The target was large ribosomal subunit protein bL27 from Leptospira biflexa serovar Patoc: MATKKGGGSTKNGRDSVSKRLGVKVYGGQQAIAGNIIVRQRGTEYKPGKNVGIGRDHTLYALVDGIVTFEHVTKERQQISVYPKV

The starting design was a 92-residue minibinder: HNEEEEGENGLTGEEQLQEDLFQDTLHMYFKMRHDLEDTQEDLEDDIRELKKFPGSEEARRELREARIQLRRNFIAQRRLQMAVRAHVLAHQ

Predicted starting complex, target first:
Amino acid sequence: MATKKGGGSTKNGRDSVSKRLGVKVYGGQQAIAGNIIVRQRGTEYKPGKNVGIGRDHTLYALVDGIVTFEHVTKERQQISVYPKV
Amino acid sequence: HNEEEEGENGLTGEEQLQEDLFQDTLHMYFKMRHDLEDTQEDLEDDIRELKKFPGSEEARRELREARIQLRRNFIAQRRLQMAVRAHVLAHQ
């Protein structure tokens, strides 16, 4: 009984994975080890220094530090984390 | 004990097994994070809706319960964040 949520994923869409995609920690922001930095379907961003990649291509911090978006080429970017303290 | 064969990506069989276990656990943690975040959003939506009926004793009771659950959810998210951090740091 109780309040209805509107169904499964509840956000008017059936593809909750697409709603979760995108950059979660922007350049200049702090992350701790294990934080997700970007969720992506492919490798739009590549792992740079101190950034790991999961099997679903999620990029996550390997260390505590400041997230930095870096160009490898004009068309290719990587994400690095540089320790602050 | 150096009898492991190299496989894909240059890792030995033992190293690949350890990487697979690490990635399996990490994937599980990321799914748990998403579930907690979804629950948080649902609770926040419930709270906003219940606040529209301040004169209802039933709504006030549900609001108290939702706020307790939201606090527990924040604690769970914090604990998960620390567990993921420990998992990642230990693997390096």
């Amino acid at each position: 009984m109780a309040t209805k949520k509107g169904g499964g994923s509840t956000k008017n869409g059936r593809d909750s994975v697409s709603k979760r995609l995108g950059v979660k920690v922007y350049g200049g922001q702090q992350a701790i080890a294990g934080n997700i930095i970007v969720r992506q379907r492919g490798t739009e961003y590549k792992p740079g220094k101190n950034v790991g990649i999961g099997r679903d291509h999620t990029l996550y911090a390997l260390v505590d530090g400041i997230v930095t978006f870096e160009h490898v080429t004009k068309e290719r970017q990587q994400i690095s984390v540089y320790p602050k303290v | 004990h150096n009898e492991e064969e190299e496989g894909e990506n240059g890792l030995t069989g033992e190293e690949q097994l350890q990487e697979d276990l690490f990635q399996d656990t990490l994937h599980m943690y990321f799914k748990m994070r998403h579930d907690l975040e979804d629950t948080q959003e649902d609770l926040e939506d419930d709270i906003r809706e219940l606040k529209k009926f301040p004169g209802s004793e039933e709504a006030r009771r549900e609001l108290r319960e939702a706020r307790i659950q939201l606090r527990r959810n924040f604690i769970a998210q914090r604990r998960l964040q620390m567990a993921v951090r420990a998992h990642v740091l230990a693997h390096q």

The site combined strands and loops. Target I32, A33, G34, I36, T58, Y60 and L62 offered a largely nonpolar surface, accompanied by the charged R20, R39, R55 and D64. The binder's first helix met target I36, Y60 and the arginines, while its second covered the loop containing target I32 and A33. All structures and outcomes here were computed, with nothing measured in a lab. Each variant was compared with the parent, the best design up to that point.

The first mutation, F30H, replaced a first-helix phenylalanine that rested on target I36, T58 and Y60. It was predicted to destabilize the complex severely. Histidine reached the same residues, so the likely problem was chemistry: a smaller, polar ring is a poor match for a hydrophobic patch.

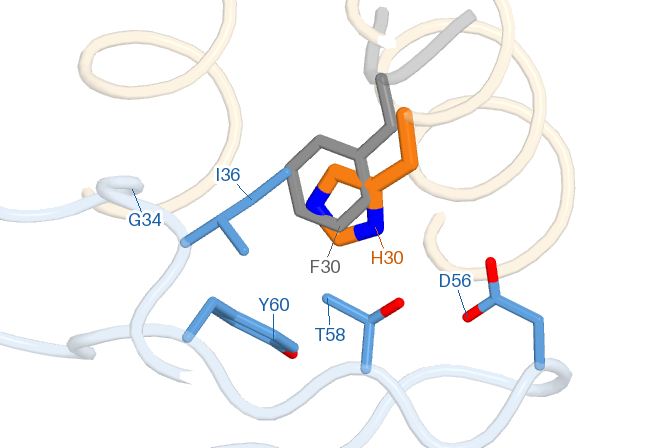
F30H is shown with target G34, I36, D56, T58 and Y60, with the old side chain gray, the new one orange and the target blue. The close-ups each come from a single predicted structure, whose polar contacts are dashed; some don't hold up in repeat predictions, and the text doesn't count them.

D20Q neutralized a first-helix aspartate that held target R55 through a salt bridge and a backbone hydrogen bond. With it in place, modelled binding probably fell. Glutamine made no lasting contact, and binder Q23 also stopped leaning on that arginine, so several small losses may have added up.

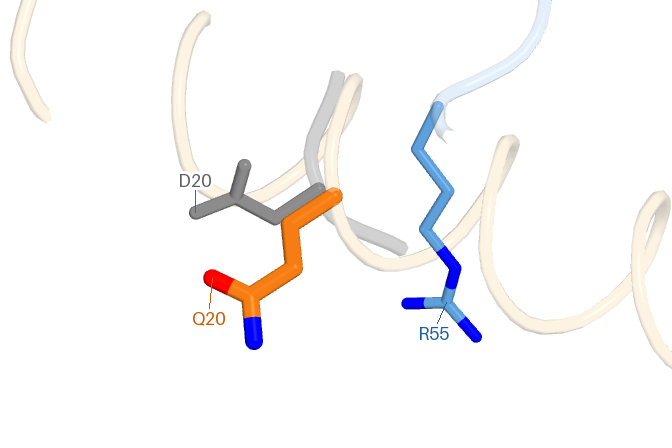
D20Q is shown beside target R55.

One turn along, D24E lengthened another aspartate paired with target R55. The predicted hold on the target was looser. Glutamate kept the salt bridge and lay against the arginine, but binder D20 lost its own bridge and binder R85 left target I32. The extra length may have disturbed the surrounding fit.

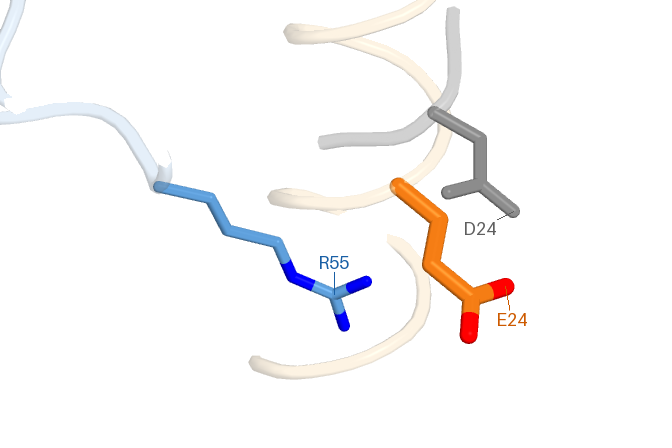
D24E is shown beside target R55.

N73S shortened a second-helix residue that had no persistent contact with the target. The variant kept its predicted affinity. Serine made no contact either, as would be expected outside the interface, and the parent was retained.

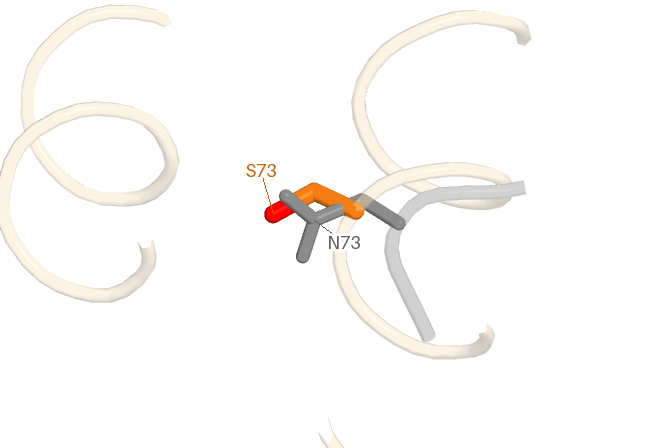
N73S is shown, with no target residue near enough to draw.

Q81Y put an aromatic ring in the second helix, where glutamine had touched target I32. The mutation was computed to destabilize the complex. Tyrosine still touched that residue and added packing and a hydrogen bond with target N35. These contacts did not explain the loss, a reminder that extra contacts need not improve a design.

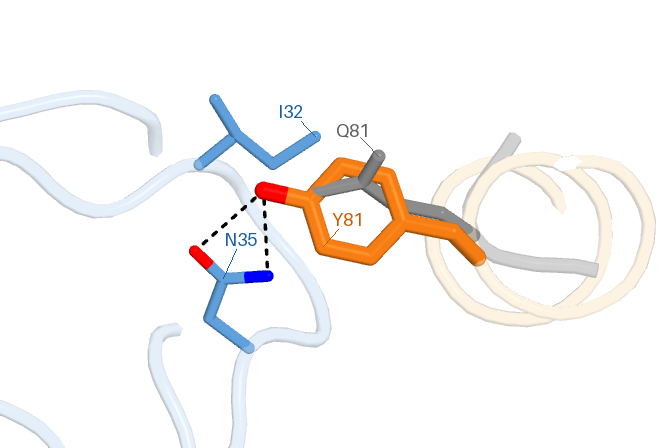
Q81Y is shown with target I32 and N35.

E58K reversed the charge of a second-helix glutamate that lay away from the target. Predicted binding rose, and this variant became the parent. Lysine did not reach the target either, and binder Q92 lost its packing against target L62, so the contacts offered no explanation. An indirect effect on the acidic binder's own charge balance was one possibility.

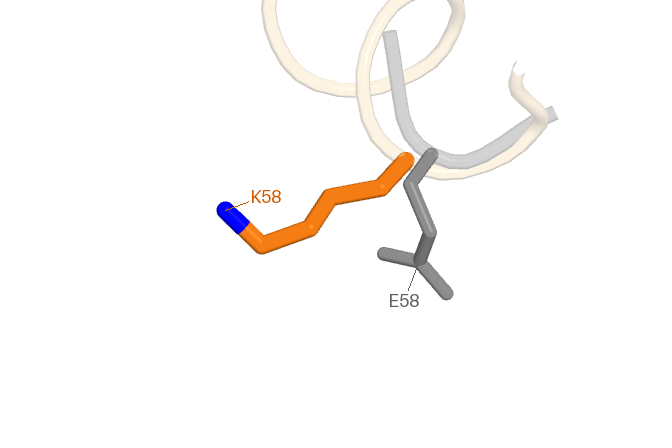
E58K is shown with the old binder laid onto the new pose and no target residue near enough to draw.

R85K exchanged a second-helix arginine that lay across target I32 and A33 and paired with target D64. The modelled hold loosened slightly. Lysine preserved those contacts, although binder Q81 left target I32 and binder D20 lost its backbone hydrogen bond to target R55. Arginine's longer reach and broader charged group may have fitted a little better.

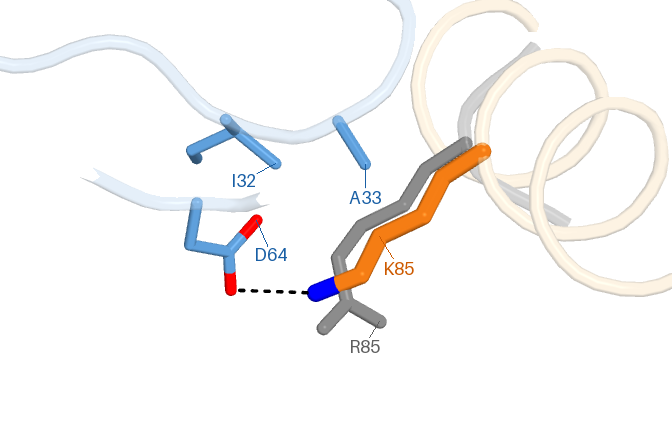
R85K is shown with target I32, A33 and D64.

R33M removed the charge from a first-helix residue that rested against target I36. The variant gained a little predicted affinity and became the parent, with E58K retained. Methionine had no regular partner on the target, and binder Q81 lost touch with target I32. The benefit may have come from taking a positive charge away from an arginine-rich site.

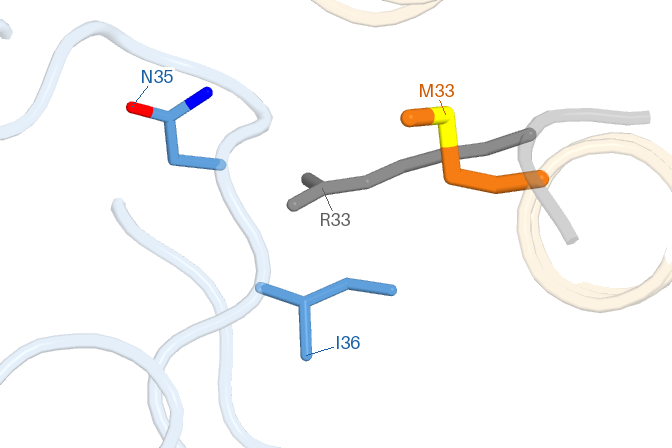
R33M is shown with target N35 and I36.

Next door, H34A trimmed a histidine that lay against target R39 in the parent. This was predicted to stabilize the complex, and it was carried forward with E58K and R33M. Alanine sat against target R20, which also gained a salt bridge from binder D35. A small side chain plausibly let this acidic stretch of helix settle more comfortably among the target's arginines.

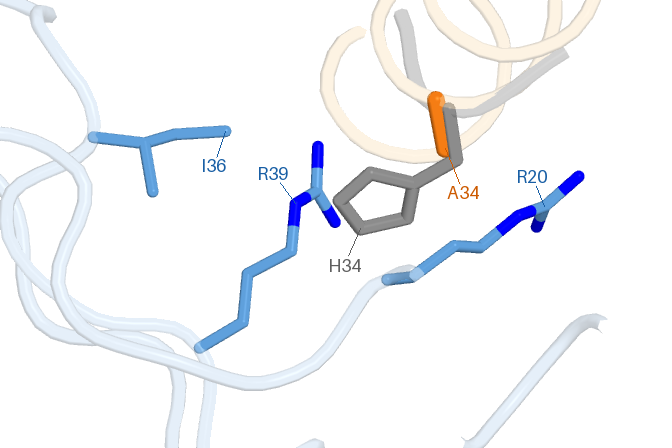
H34A is shown with target R20, I36 and R39.

F30I replaced the ring that covered target I36, T58 and Y60, at a position that now also made a backbone hydrogen bond to target R39. Computed binding fell sharply. Isoleucine kept only target I36 and T58, and binder A34, D35 and D38 all lost target R20. Taken with F30H, this suggested that the patch needed a side chain both large and nonpolar, with neither a polar ring nor a branched aliphatic group sufficient.

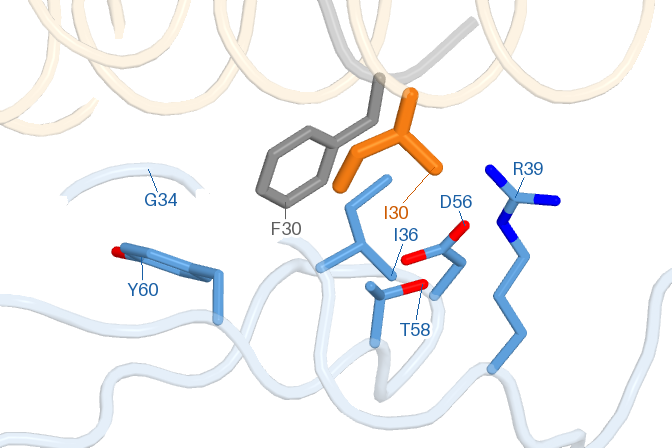
F30I is shown with target residues including I36, R39, T58 and Y60.

Q92W enlarged the binder's C-terminal residue, which had hydrogen-bonded to the backbone of target L62. The predicted grip became looser. Tryptophan leaned on that leucine without forming the bond, and its bulk may have been awkward to accommodate there.

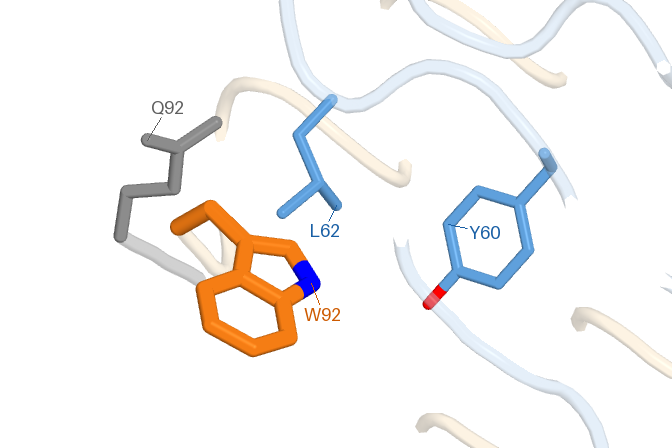
Q92W is shown with target Y60 and L62.

E37D shortened a first-helix glutamate that formed a salt bridge with target R39. The variant kept roughly the same computed affinity and was not adopted. Aspartate no longer engaged the arginine, while binder E41 and D42 picked up contacts near the target's N terminus. The bridge was perhaps dispensable, or its loss was offset.

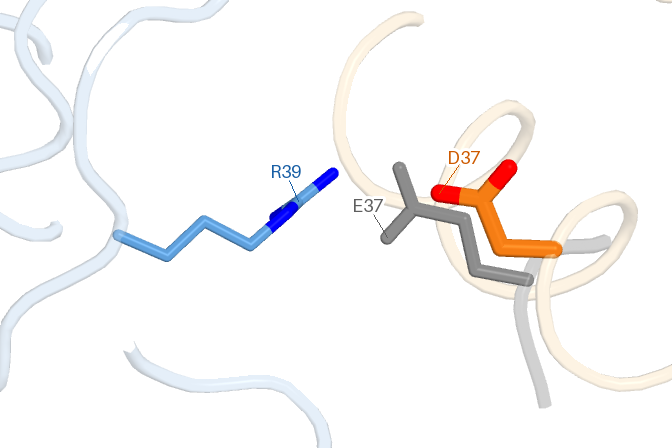
E37D is shown beside target R39.

Q92S placed a small polar residue at the C terminus, again replacing the glutamine bonded to the backbone of target L62. It left the predicted stability of the complex essentially unchanged, and the parent stayed. Serine made no lasting contact. Since the hydrogen bond could apparently be spared, size became the likelier explanation for tryptophan's penalty.

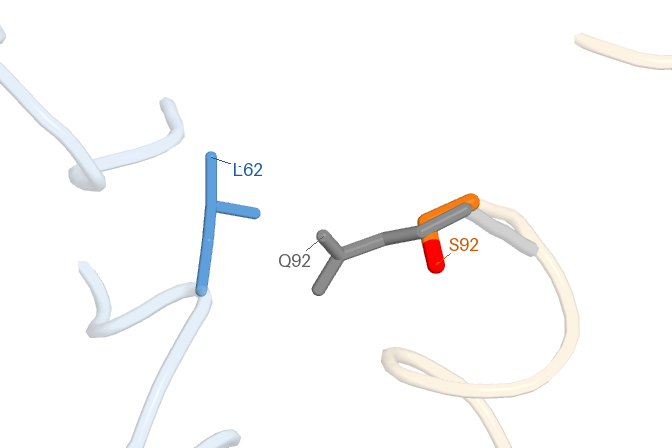
Q92S is shown beside target L62.

D24S removed one of the first-helix charges paired with target R55. Modelled binding stayed level, and the mutation was not kept. Serine hydrogen-bonded to the arginine instead. Alongside D24E, this suggested that a short polar side chain mattered more here than a negative charge.

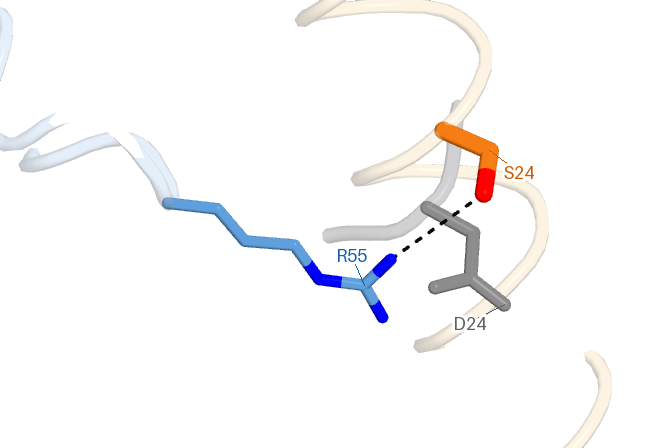
D24S is shown beside target R55.

F53W enlarged an aromatic residue in a binder loop that had no stable contact with the target. The expected hold was neither tighter nor looser, so the parent remained. Tryptophan also found no consistent partner, which was probably why the swap mattered little.

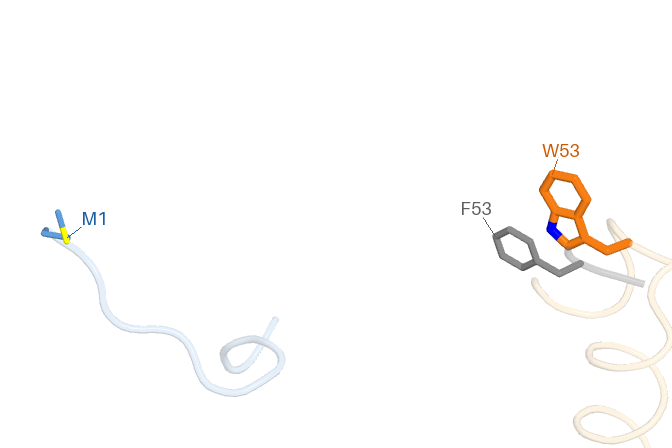
F53W is shown with target M1.

D20G stripped the side chain from the aspartate that made a salt bridge and a backbone hydrogen bond with target R55. The variant kept its predicted affinity but did not replace the parent. Glycine lost the bridge yet preserved the backbone bond, whereas glutamine had lost both. That bond had also disappeared without penalty in E37D and D24S, so neither link seemed essential alone.

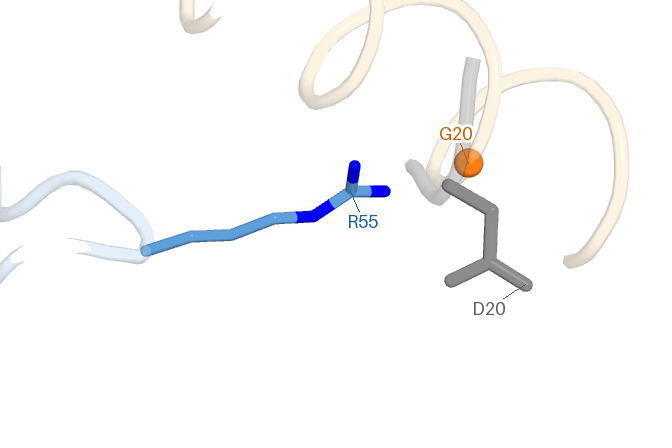
D20G is shown beside target R55.

Q23M swapped a first-helix glutamine lying against target R55 for a nonpolar residue of similar length. The complex was predicted to be about as stable as before, and the parent was kept. Methionine preserved that packing, and binder H27 gained contacts with target G54 and R55. These gains may have balanced losses elsewhere, including the contact between binder A34 and target R20.

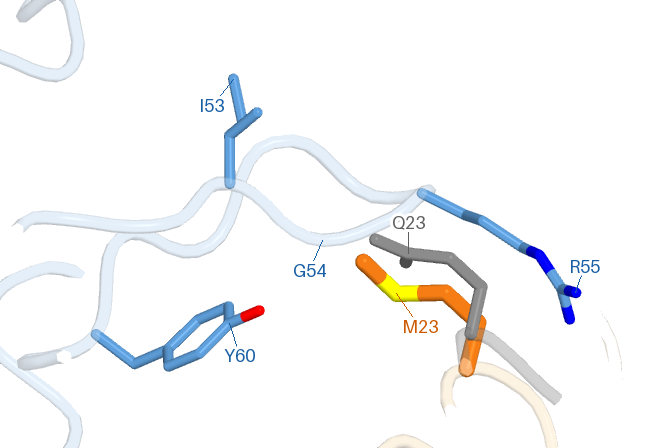
Q23M is shown with target I53, G54, R55 and Y60.

The best design carried E58K, R33M and H34A. Its interface was modelled with confidence, and its predicted binding was far better than that of the starting design.

Its sequence was: HNEEEEGENGLTGEEQLQEDLFQDTLHMYFKMMADLEDTQEDLEDDIRELKKFPGSEKARRELREARIQLRRNFIAQRRLQMAVRAHVLAHQ

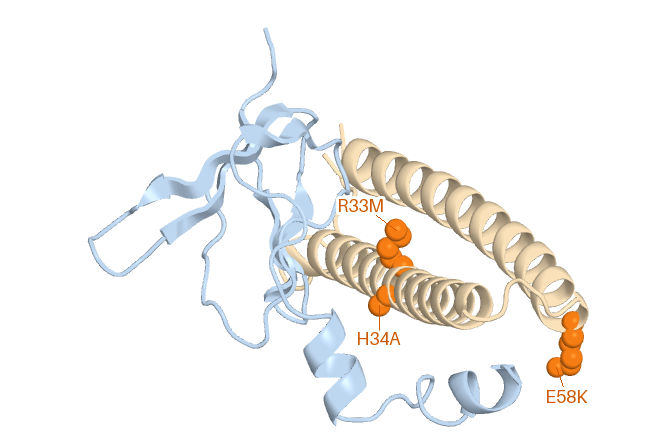
The final complex is shown with the target pale blue, the binder pale orange and the side chains that differ from the start as orange spheres.

Above all, the predictions favored keeping phenylalanine at binder position 30, over target I36, T58 and Y60. Binder L26, V84, V88 and L89 supplied further nonpolar packing, though none was mutated. On the second helix, arginine at position 85 was slightly preferred to lysine for covering target I32 and A33 and pairing with target D64.

Near target R20 and R39, the predictions favored a small alanine at binder position 34 among the acidic D35, E37 and D38, with a slight preference for uncharged methionine at 33. Facing target R55, aspartate or serine served at binder position 24, aspartate or glycine at 20, and glutamine or methionine at 23. Lysine at binder position 58 helped without touching the target. The changes to avoid in the binder, by these predictions, were histidine or isoleucine at 30, bulky aromatics at 81 and 92, the longer glutamate at 24 and probably glutamine at 20.